Nanobody designs against a DivIVA domain-containing protein from Micromonosporaceae

Target sequence: MSRDFVVVLRGYNRAEVDQVVALAEEALASGNSVSQAAARTAISEAGFSVALRGYDRGEVDQELARLLEKLG

Starting nanobody, numbered sequentially along the chain: QLQLVESGGGLVQAGGSLRLSCTASGFARYMGWFRQGPGKEREFVASINSYSGSTYYADSVKGRFTISRDNAKNTLYLQMNSLKSEDTAVYYCAATNSFGPRDEDEYDYWGKGTRVTVSS

A model of the two together, with the target as the first chain:
């Protein structure tokens, strides 16, 4: 289950964010250390394009910071 | 508080080259260069992910400018080749821990800028 982000004008590309969030949530659910390391890397290296209709950037930033903290 | 100090700006003939440097007091996910030409809005030039080294460039500079980073020296570089009069601007170093590498609204930390003047 992914957290719903508000869709706004000039937000982060939704598909790109969804991919990174899904990877992190699956890693946390599995508890697998290799998967969790891969998720930390994916978040650290993430760079989202801005879309005309995309996820609120502040909400995404906050959620990825939270996920990174849990992966930590 | 992340501090950024640019250097390397100056006067250069069209067709010439110049290298800008930016020293940072700390780490950020993205570091980049923006520029503001006379009477123009500030615009994205290039950025680099500090973890992977992945780079992003504005279309107007692709093939002519190269961004790089020396992690040991905590220094960002912009190599500018084949300079044109249109490249005349104040160049700003910027940094962010956000996830939008091309959008100036995502950048939280800014240097004071270094002036580049390209004469014809």
């Amino acid at each position: 289950m992914s957290r719903d982000f508000v869709v706004v004008l000039r937000g982060y590309n939704r598909a790109e964010v969804d991919q990174v969030v899904a990877l992190a949530e699956e890693a946390l659910a599995s508890g697998n250390s290799v998967s969790q390391a891969a998720a930390r890397t994916a978040i650290s290296e993430a760079g989202f394009s801005v879309a005309l209709r995309g996820y609120d950037r502040g909400e995404v930033d906050q959620e990825l910071a939270r996920l990174l903290e849990k992966l930590g | 508080q992340l501090q950024l100090v640019e250097s390397g700006g100056g006067l250069v003939q069209a067709g010439g080259s110049l290298r800008l440097s930016c020293t940072a007091s700390g780490f950020a996910r993205y570091m980049g260069w923006f520029r503001q030409g006379p009477g123009k809005e500030r615009e994205f030039v290039a950025s680099i992910n500090s973890y992977s080294g992945s780079t992003y460039y504005a279309d107007s500079v692709k093939g002519r400018f190269t961004i790089s980073r020396d992690n040991a020296k905590n220094t960002l570089y912009l190599q500018m080749n084949s300079l044109k009069s249109e490249d005349t601007a104040v160049y700003y170093c910027a940094a962010t821990n956000s996830f939008g590498p091309r959008d100036e609204d995502e950048y939280d930390y800014w240097g004071k800028g270094t002036r580049v003047t390209v004469s014809s």

All structures and binding effects described here are computed, and none has been measured.

1. The first design makes P101Y in the starting nanobody, where Pro101 rests against target Gly47. Predicted affinity rises. Tyr101 keeps that contact and reaches target Phe48, so the larger ring probably covers more of this loop. Binder Asp105 gains a salt bridge to target Arg57, while binder Ser98 loses its hydrogen bond to target Asp61 and binder Glu106 its packing against target Tyr12. This design becomes the template, the basis for further mutations until a better one replaces it.

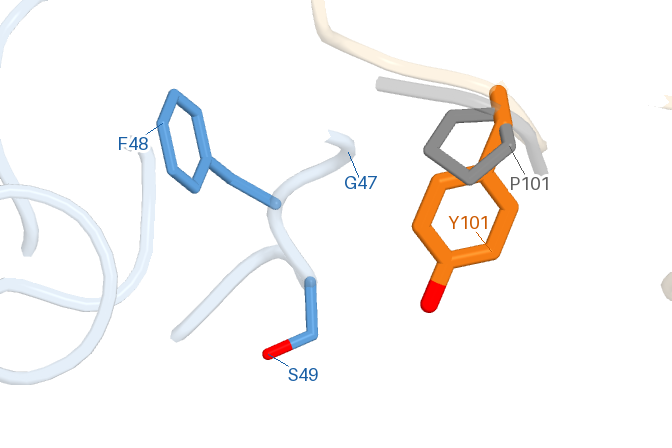
P101Y beside target Gly47, Phe48 and Ser49, with the old side chain gray, the new one orange and target residues blue. Dashes in these pictures mark polar contacts in a single prediction; the text goes by what most predictions agree on, which may be fewer bonds.

2. S98Y replaces a serine that only grazes target Tyr12 and Asp61. The calculation strongly disfavors it. No reliable binding arrangement emerges, possibly because there is too little room for a ring. Ser98 stays.

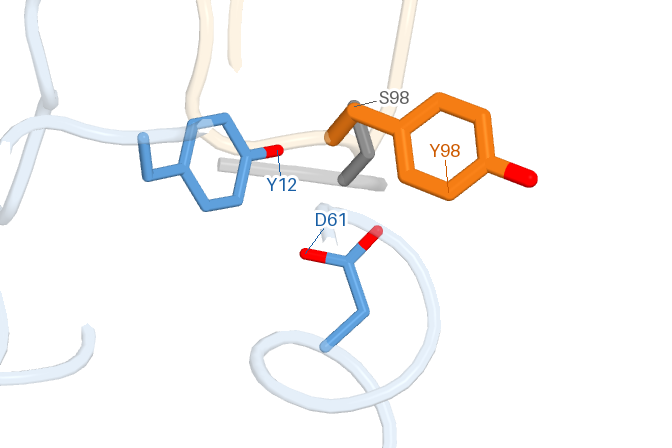
S98Y with target Tyr12 and Asp61.

3. Y30R changes a tyrosine that lies against target Gly47 and hydrogen-bonds to the backbone of target Ala46 and Gly47. Predicted affinity falls sharply. The nanobody cannot be placed with confidence, suggesting that flexible, charged arginine is a poor substitute for a flat ring on this backbone. The template keeps Tyr30.

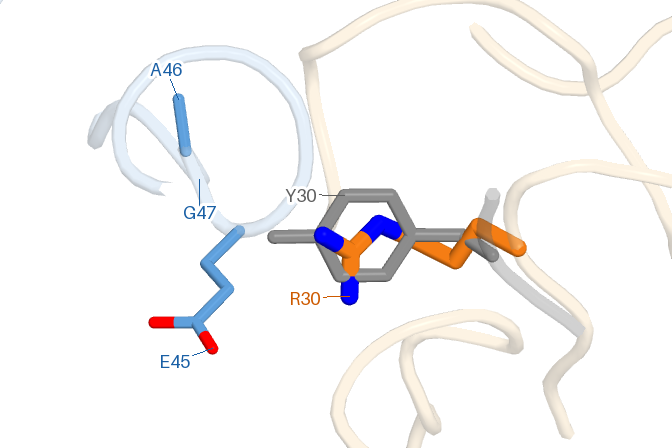
Y30R with target Glu45, Ala46 and Gly47.

4. E106D shortens a glutamate that hydrogen-bonds to target Tyr12, packs and pairs with target Arg57, and sits near the like charge of target Asp61. The mutation is predicted to be neutral. Asp106 retains only the salt bridge, and binder Asp105 loses its own. Reduced repulsion may offset these losses. The template is unchanged.

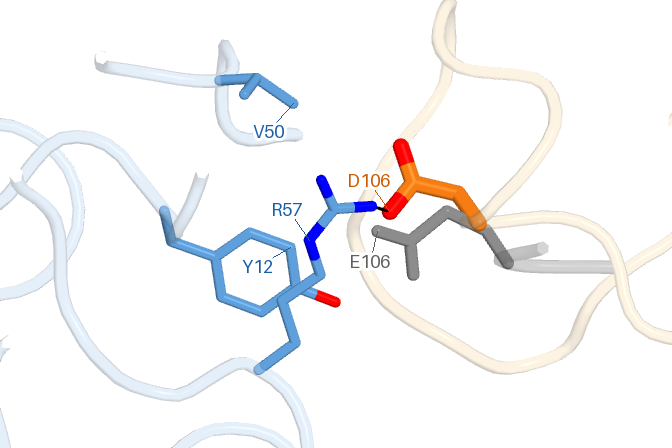
E106D with target Tyr12, Val50 and Arg57.

5. G100A adds a methyl group to a residue whose backbone hydrogen-bonds to target Tyr12. It is expected to reduce affinity greatly. The modelled complex becomes uncertain, perhaps because the binder loop needs glycine's small size or unusual backbone angles. Gly100 remains.

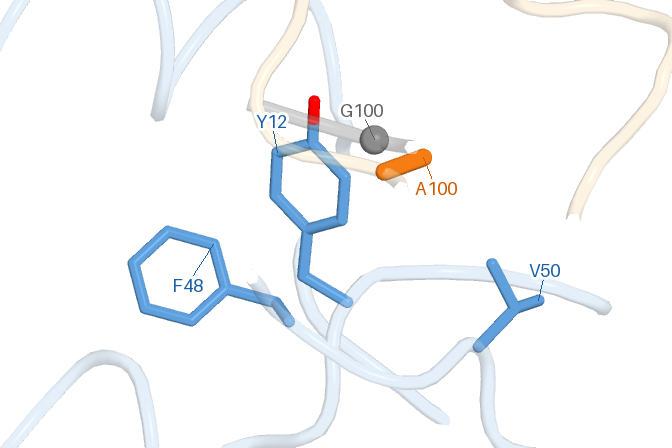
G100A with target Tyr12, Phe48 and Val50.

6. Y101N exchanges the ring lying on target Gly47 and Phe48 for an amide. This is predicted to diminish binding. Asn101 merely brushes Gly47, and the Asp105 salt bridge to target Arg57 disappears. New hydrogen bonds from binder Ser98 and Arg102 apparently cannot make up for the lost contacts, and Tyr101 is kept.

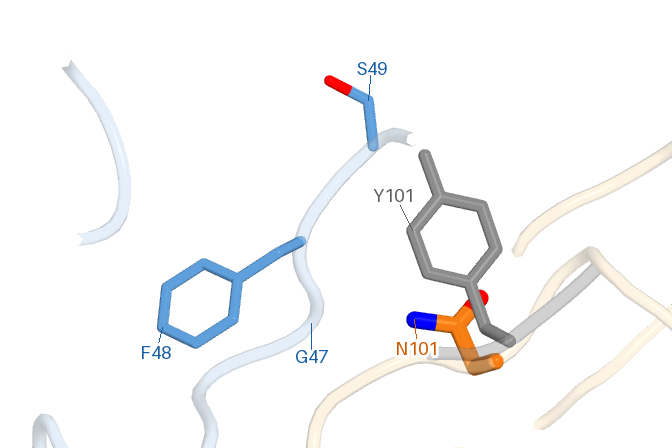
Y101N with target Gly47, Phe48 and Ser49.

7. G100R puts a long, charged side chain at the glycine that hydrogen-bonds to target Tyr12. It is predicted to be highly deleterious. As with alanine, no dependable complex forms, which points to a limit on space or backbone shape more than on charge. Gly100 stays.

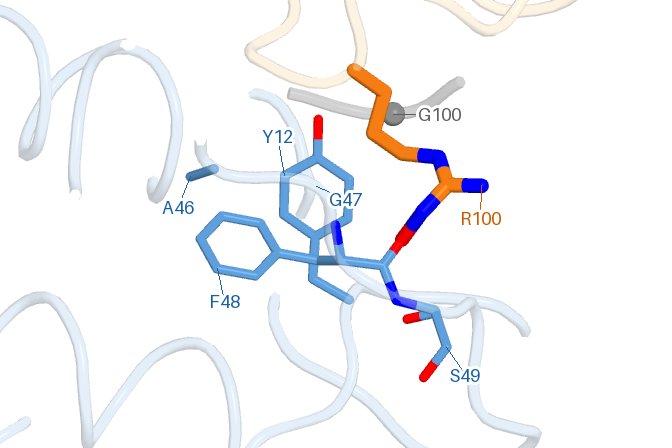
G100R with target Tyr12 and Ala46 through Ser49.

8. F99L alters a phenylalanine nestled among target Tyr12, Ile43, Ala46, Phe48, Asp61 and Leu64, its backbone hydrogen-bonded to Tyr12, Phe48 and Asp61. Predicted affinity falls steeply. The nanobody's position is left unresolved. Leucine is hydrophobic, but probably lacks the size and flatness to fill this largely nonpolar pocket. The template is retained.

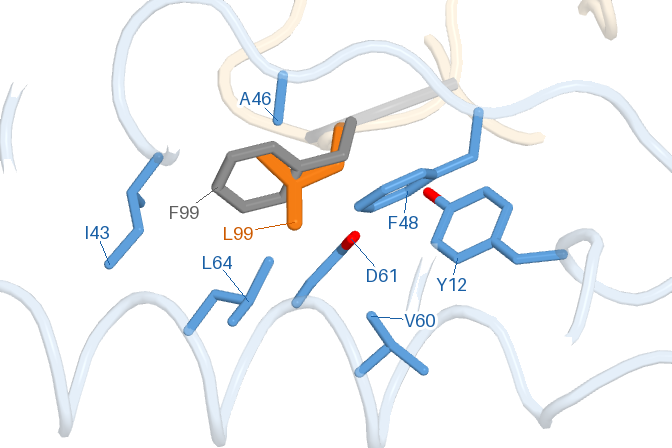
F99L among target Tyr12, Ile43, Ala46, Phe48, Val60, Asp61 and Leu64.

9. Y30N+Y51S replaces Tyr30, on target Ala46 and Gly47, and Tyr51, on target Ser44 and Glu45. The pair is disfavored by the calculation. Asn30 makes no lasting contact, Ser51 touches only Ser44, and binder Asn49 loses its hydrogen bond to the Glu45 backbone. Reduced coverage is a likely cause, though neither mutation is isolated. Both tyrosines stay.

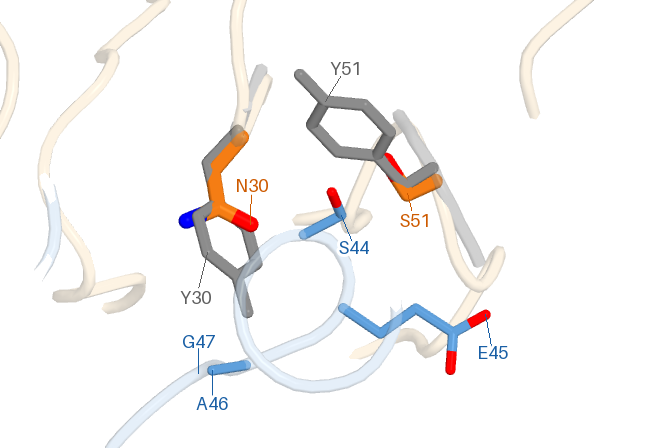
Y30N+Y51S with target Ser44 through Gly47.

10. Y51R+E106D changes the ring on target Ser44 and Glu45 together with the glutamate on target Tyr12 and Arg57. A large reduction in affinity is expected, and no trustworthy arrangement is found. Since E106D alone is predicted to be neutral, Arg51 is the likelier cause, despite the acidic target residue nearby. Neither mutation is kept.

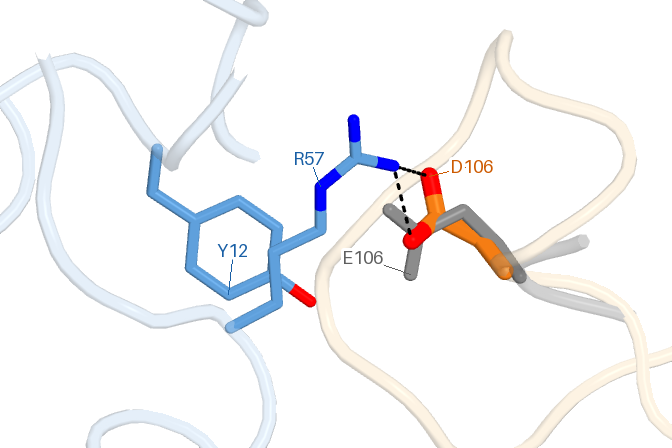
The E106D mutation of this pair, with target Tyr12 and Arg57.

11. D105G removes an aspartate that forms a salt bridge with target Arg57. Predicted affinity falls. Gly105 hardly reaches the arginine, so the lost charge pairing, and perhaps a looser loop, plausibly explain the result. Asp105 remains.

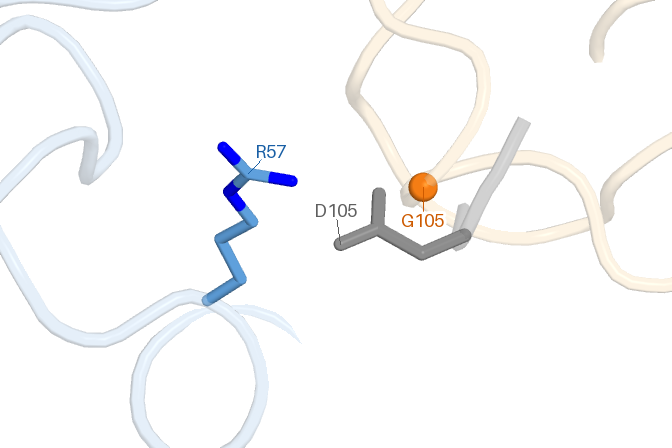
D105G with target Arg57.

12. Y51V+F99Y alters the tyrosine on target Ser44 and Glu45 and the phenylalanine in the pocket. The combination is predicted to be deleterious. Both new residues keep the old packing partners. Tyr99 loses the backbone hydrogen bond to target Asp61, which now bonds to binder Ser98, and binder Gly100 loses its bond to target Tyr12. These shifts do not clearly explain the outcome. The template stands.

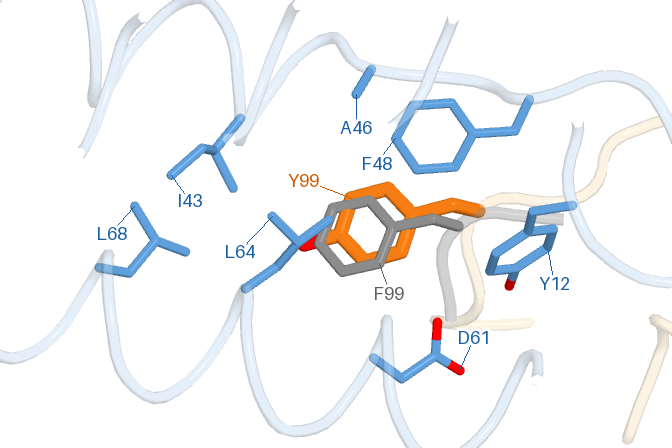
The F99Y mutation of this pair, among target Tyr12, Ile43, Ala46, Phe48, Asp61, Leu64 and Leu68.

13. Y51L substitutes leucine for the ring on target Ser44 and Glu45. It is predicted to diminish binding severely. No convincing complex results, suggesting that this polar helix end suits tyrosine's flat face better than a branched aliphatic group. Tyr51 is retained.

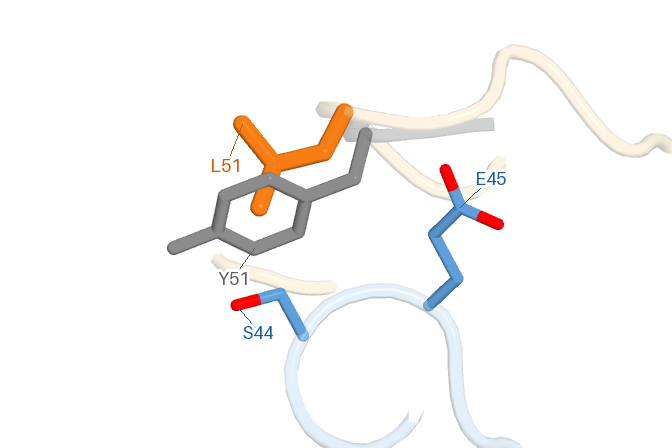
Y51L with target Ser44 and Glu45.

14. F99Y alone adds a hydroxyl to the ring in the pocket around target Ile43, Phe48 and Leu64. The calculation favors it. Packing partners are unchanged, and hydrogen bonds shift as in design 12, with binder Ser98 now also bonding to target Tyr12. The longer aromatic may fill the pocket better, and the comparison implicates Y51V in that earlier loss. This design becomes the template.

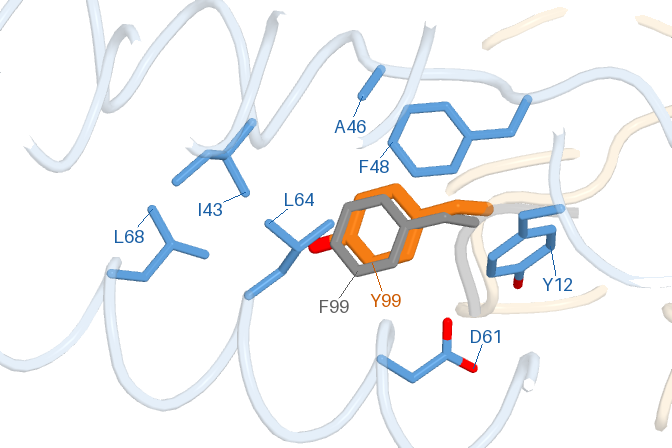
F99Y among target Tyr12, Ile43, Ala46, Phe48, Asp61, Leu64 and Leu68.

15. Y99N+Y101N replaces the pocket ring and the ring now spanning target Gly47, Phe48 and Ser49. Predicted affinity falls drastically. The nanobody finds no well-defined position, presumably because small amides cannot supply the aromatic packing. Y101N is already disfavored alone, so Asn99 cannot take all the blame. The template is unchanged.

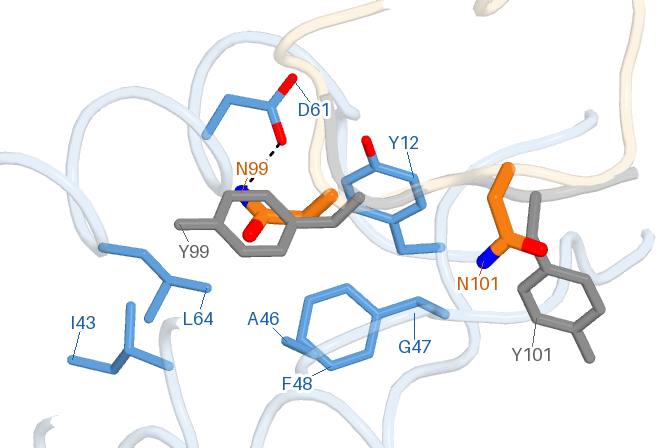
Y99N+Y101N with target Tyr12, Ile43, Ala46 through Phe48, Asp61 and Leu64.

16. Y51L+S52K changes Tyr51, on target Ser44 and Glu45, and Ser52, also on Glu45. The design is strongly disfavored by the calculation. Leu51 touches only Ser44, and Lys52 meets Glu45 without forming a salt bridge. Binder Tyr30, Asn49 and Ser98 also lose contacts. Given design 13, leucine could account for the loss, leaving lysine's effect unknown. Neither is adopted.

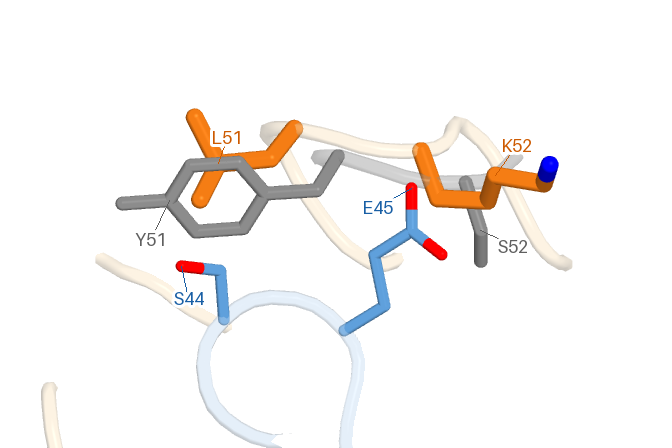
Y51L+S52K with target Ser44 and Glu45.

17. Y99W+D103E enlarges the pocket tyrosine and lengthens an aspartate paired with target Arg10 and Arg57. Together they are predicted to boost binding greatly. Trp99 keeps the pocket contacts, extends to target Ala65 and Leu68, and hydrogen-bonds to the backbone of target Ile43. Backbone bonds from Trp99 to target Asp61 and Gly100 to target Tyr12 return, while binder Ser98 loses its hydrogen bonds. Glu103 keeps Arg10, gives up Arg57 and rests against target Val50. The indole's greater surface and NH donor offer a plausible explanation, but neither mutation is tested alone. Both enter the template.

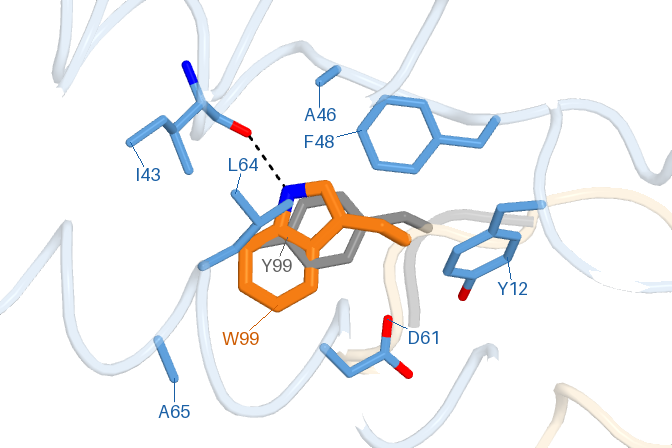
The Y99W mutation of this pair, among target Tyr12, Ile43, Ala46, Phe48, Asp61, Leu64 and Ala65.

18. S52E+Y101F changes the serine on target Glu45 and the tyrosine along target Gly47, Phe48 and Ser49. The pair is expected to reduce affinity sharply. Both residues keep their partners, and only binder Asn49's packing on Glu45 is lost, so the contacts explain little. Repulsion between Glu52 and target Glu45 is possible, as is a role for the missing hydroxyl. The template stays.

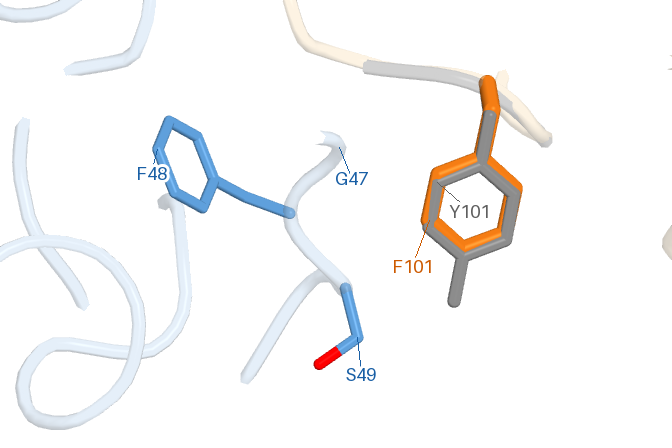
The Y101F mutation of this pair, with target Gly47, Phe48 and Ser49.

The best overall is design 17, which carries F99W+P101Y+D103E relative to the start. Its predicted affinity is far higher than the starting nanobody's, and its interface is modelled with confidence.

Final sequence: QLQLVESGGGLVQAGGSLRLSCTASGFARYMGWFRQGPGKEREFVASINSYSGSTYYADSVKGRFTISRDNAKNTLYLQMNSLKSEDTAVYYCAATNSWGYREEDEYDYWGKGTRVTVSS

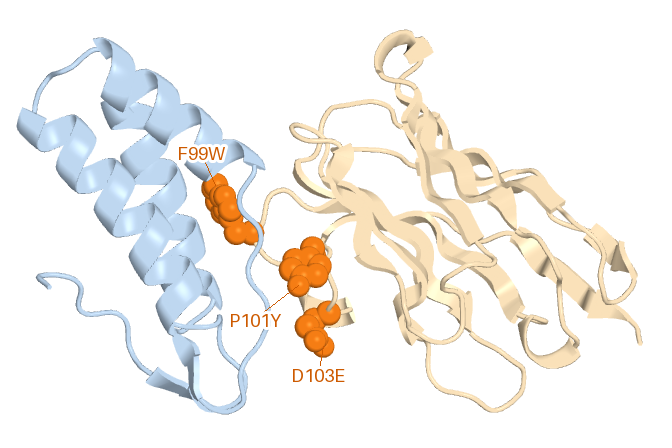
The whole final complex, with the target pale blue, the binder pale orange and the side chains that differ from the start as orange spheres.

The predictions favor a large aromatic at binder position 99, filling the pocket lined by target Tyr12, Ile43, Phe48 and Leu64. Tyrosine improves on phenylalanine, and tryptophan, tried only alongside Glu103, does best. They also favor glycine at 100 and tyrosines at 30, 51 and 101, which cover the target from Ser44 to Ser49. Acidic side chains at 103, 105 and 106 complement target Arg10 and Arg57, with either aspartate or glutamate tolerated at 106.

The calculations argue against bulk at binder position 98, a side chain at 100, nonaromatic replacements for the interface rings and removal of the charge at 105. Charged residues at 52 appear only in disfavored pairs, so serine remains the better-supported choice there.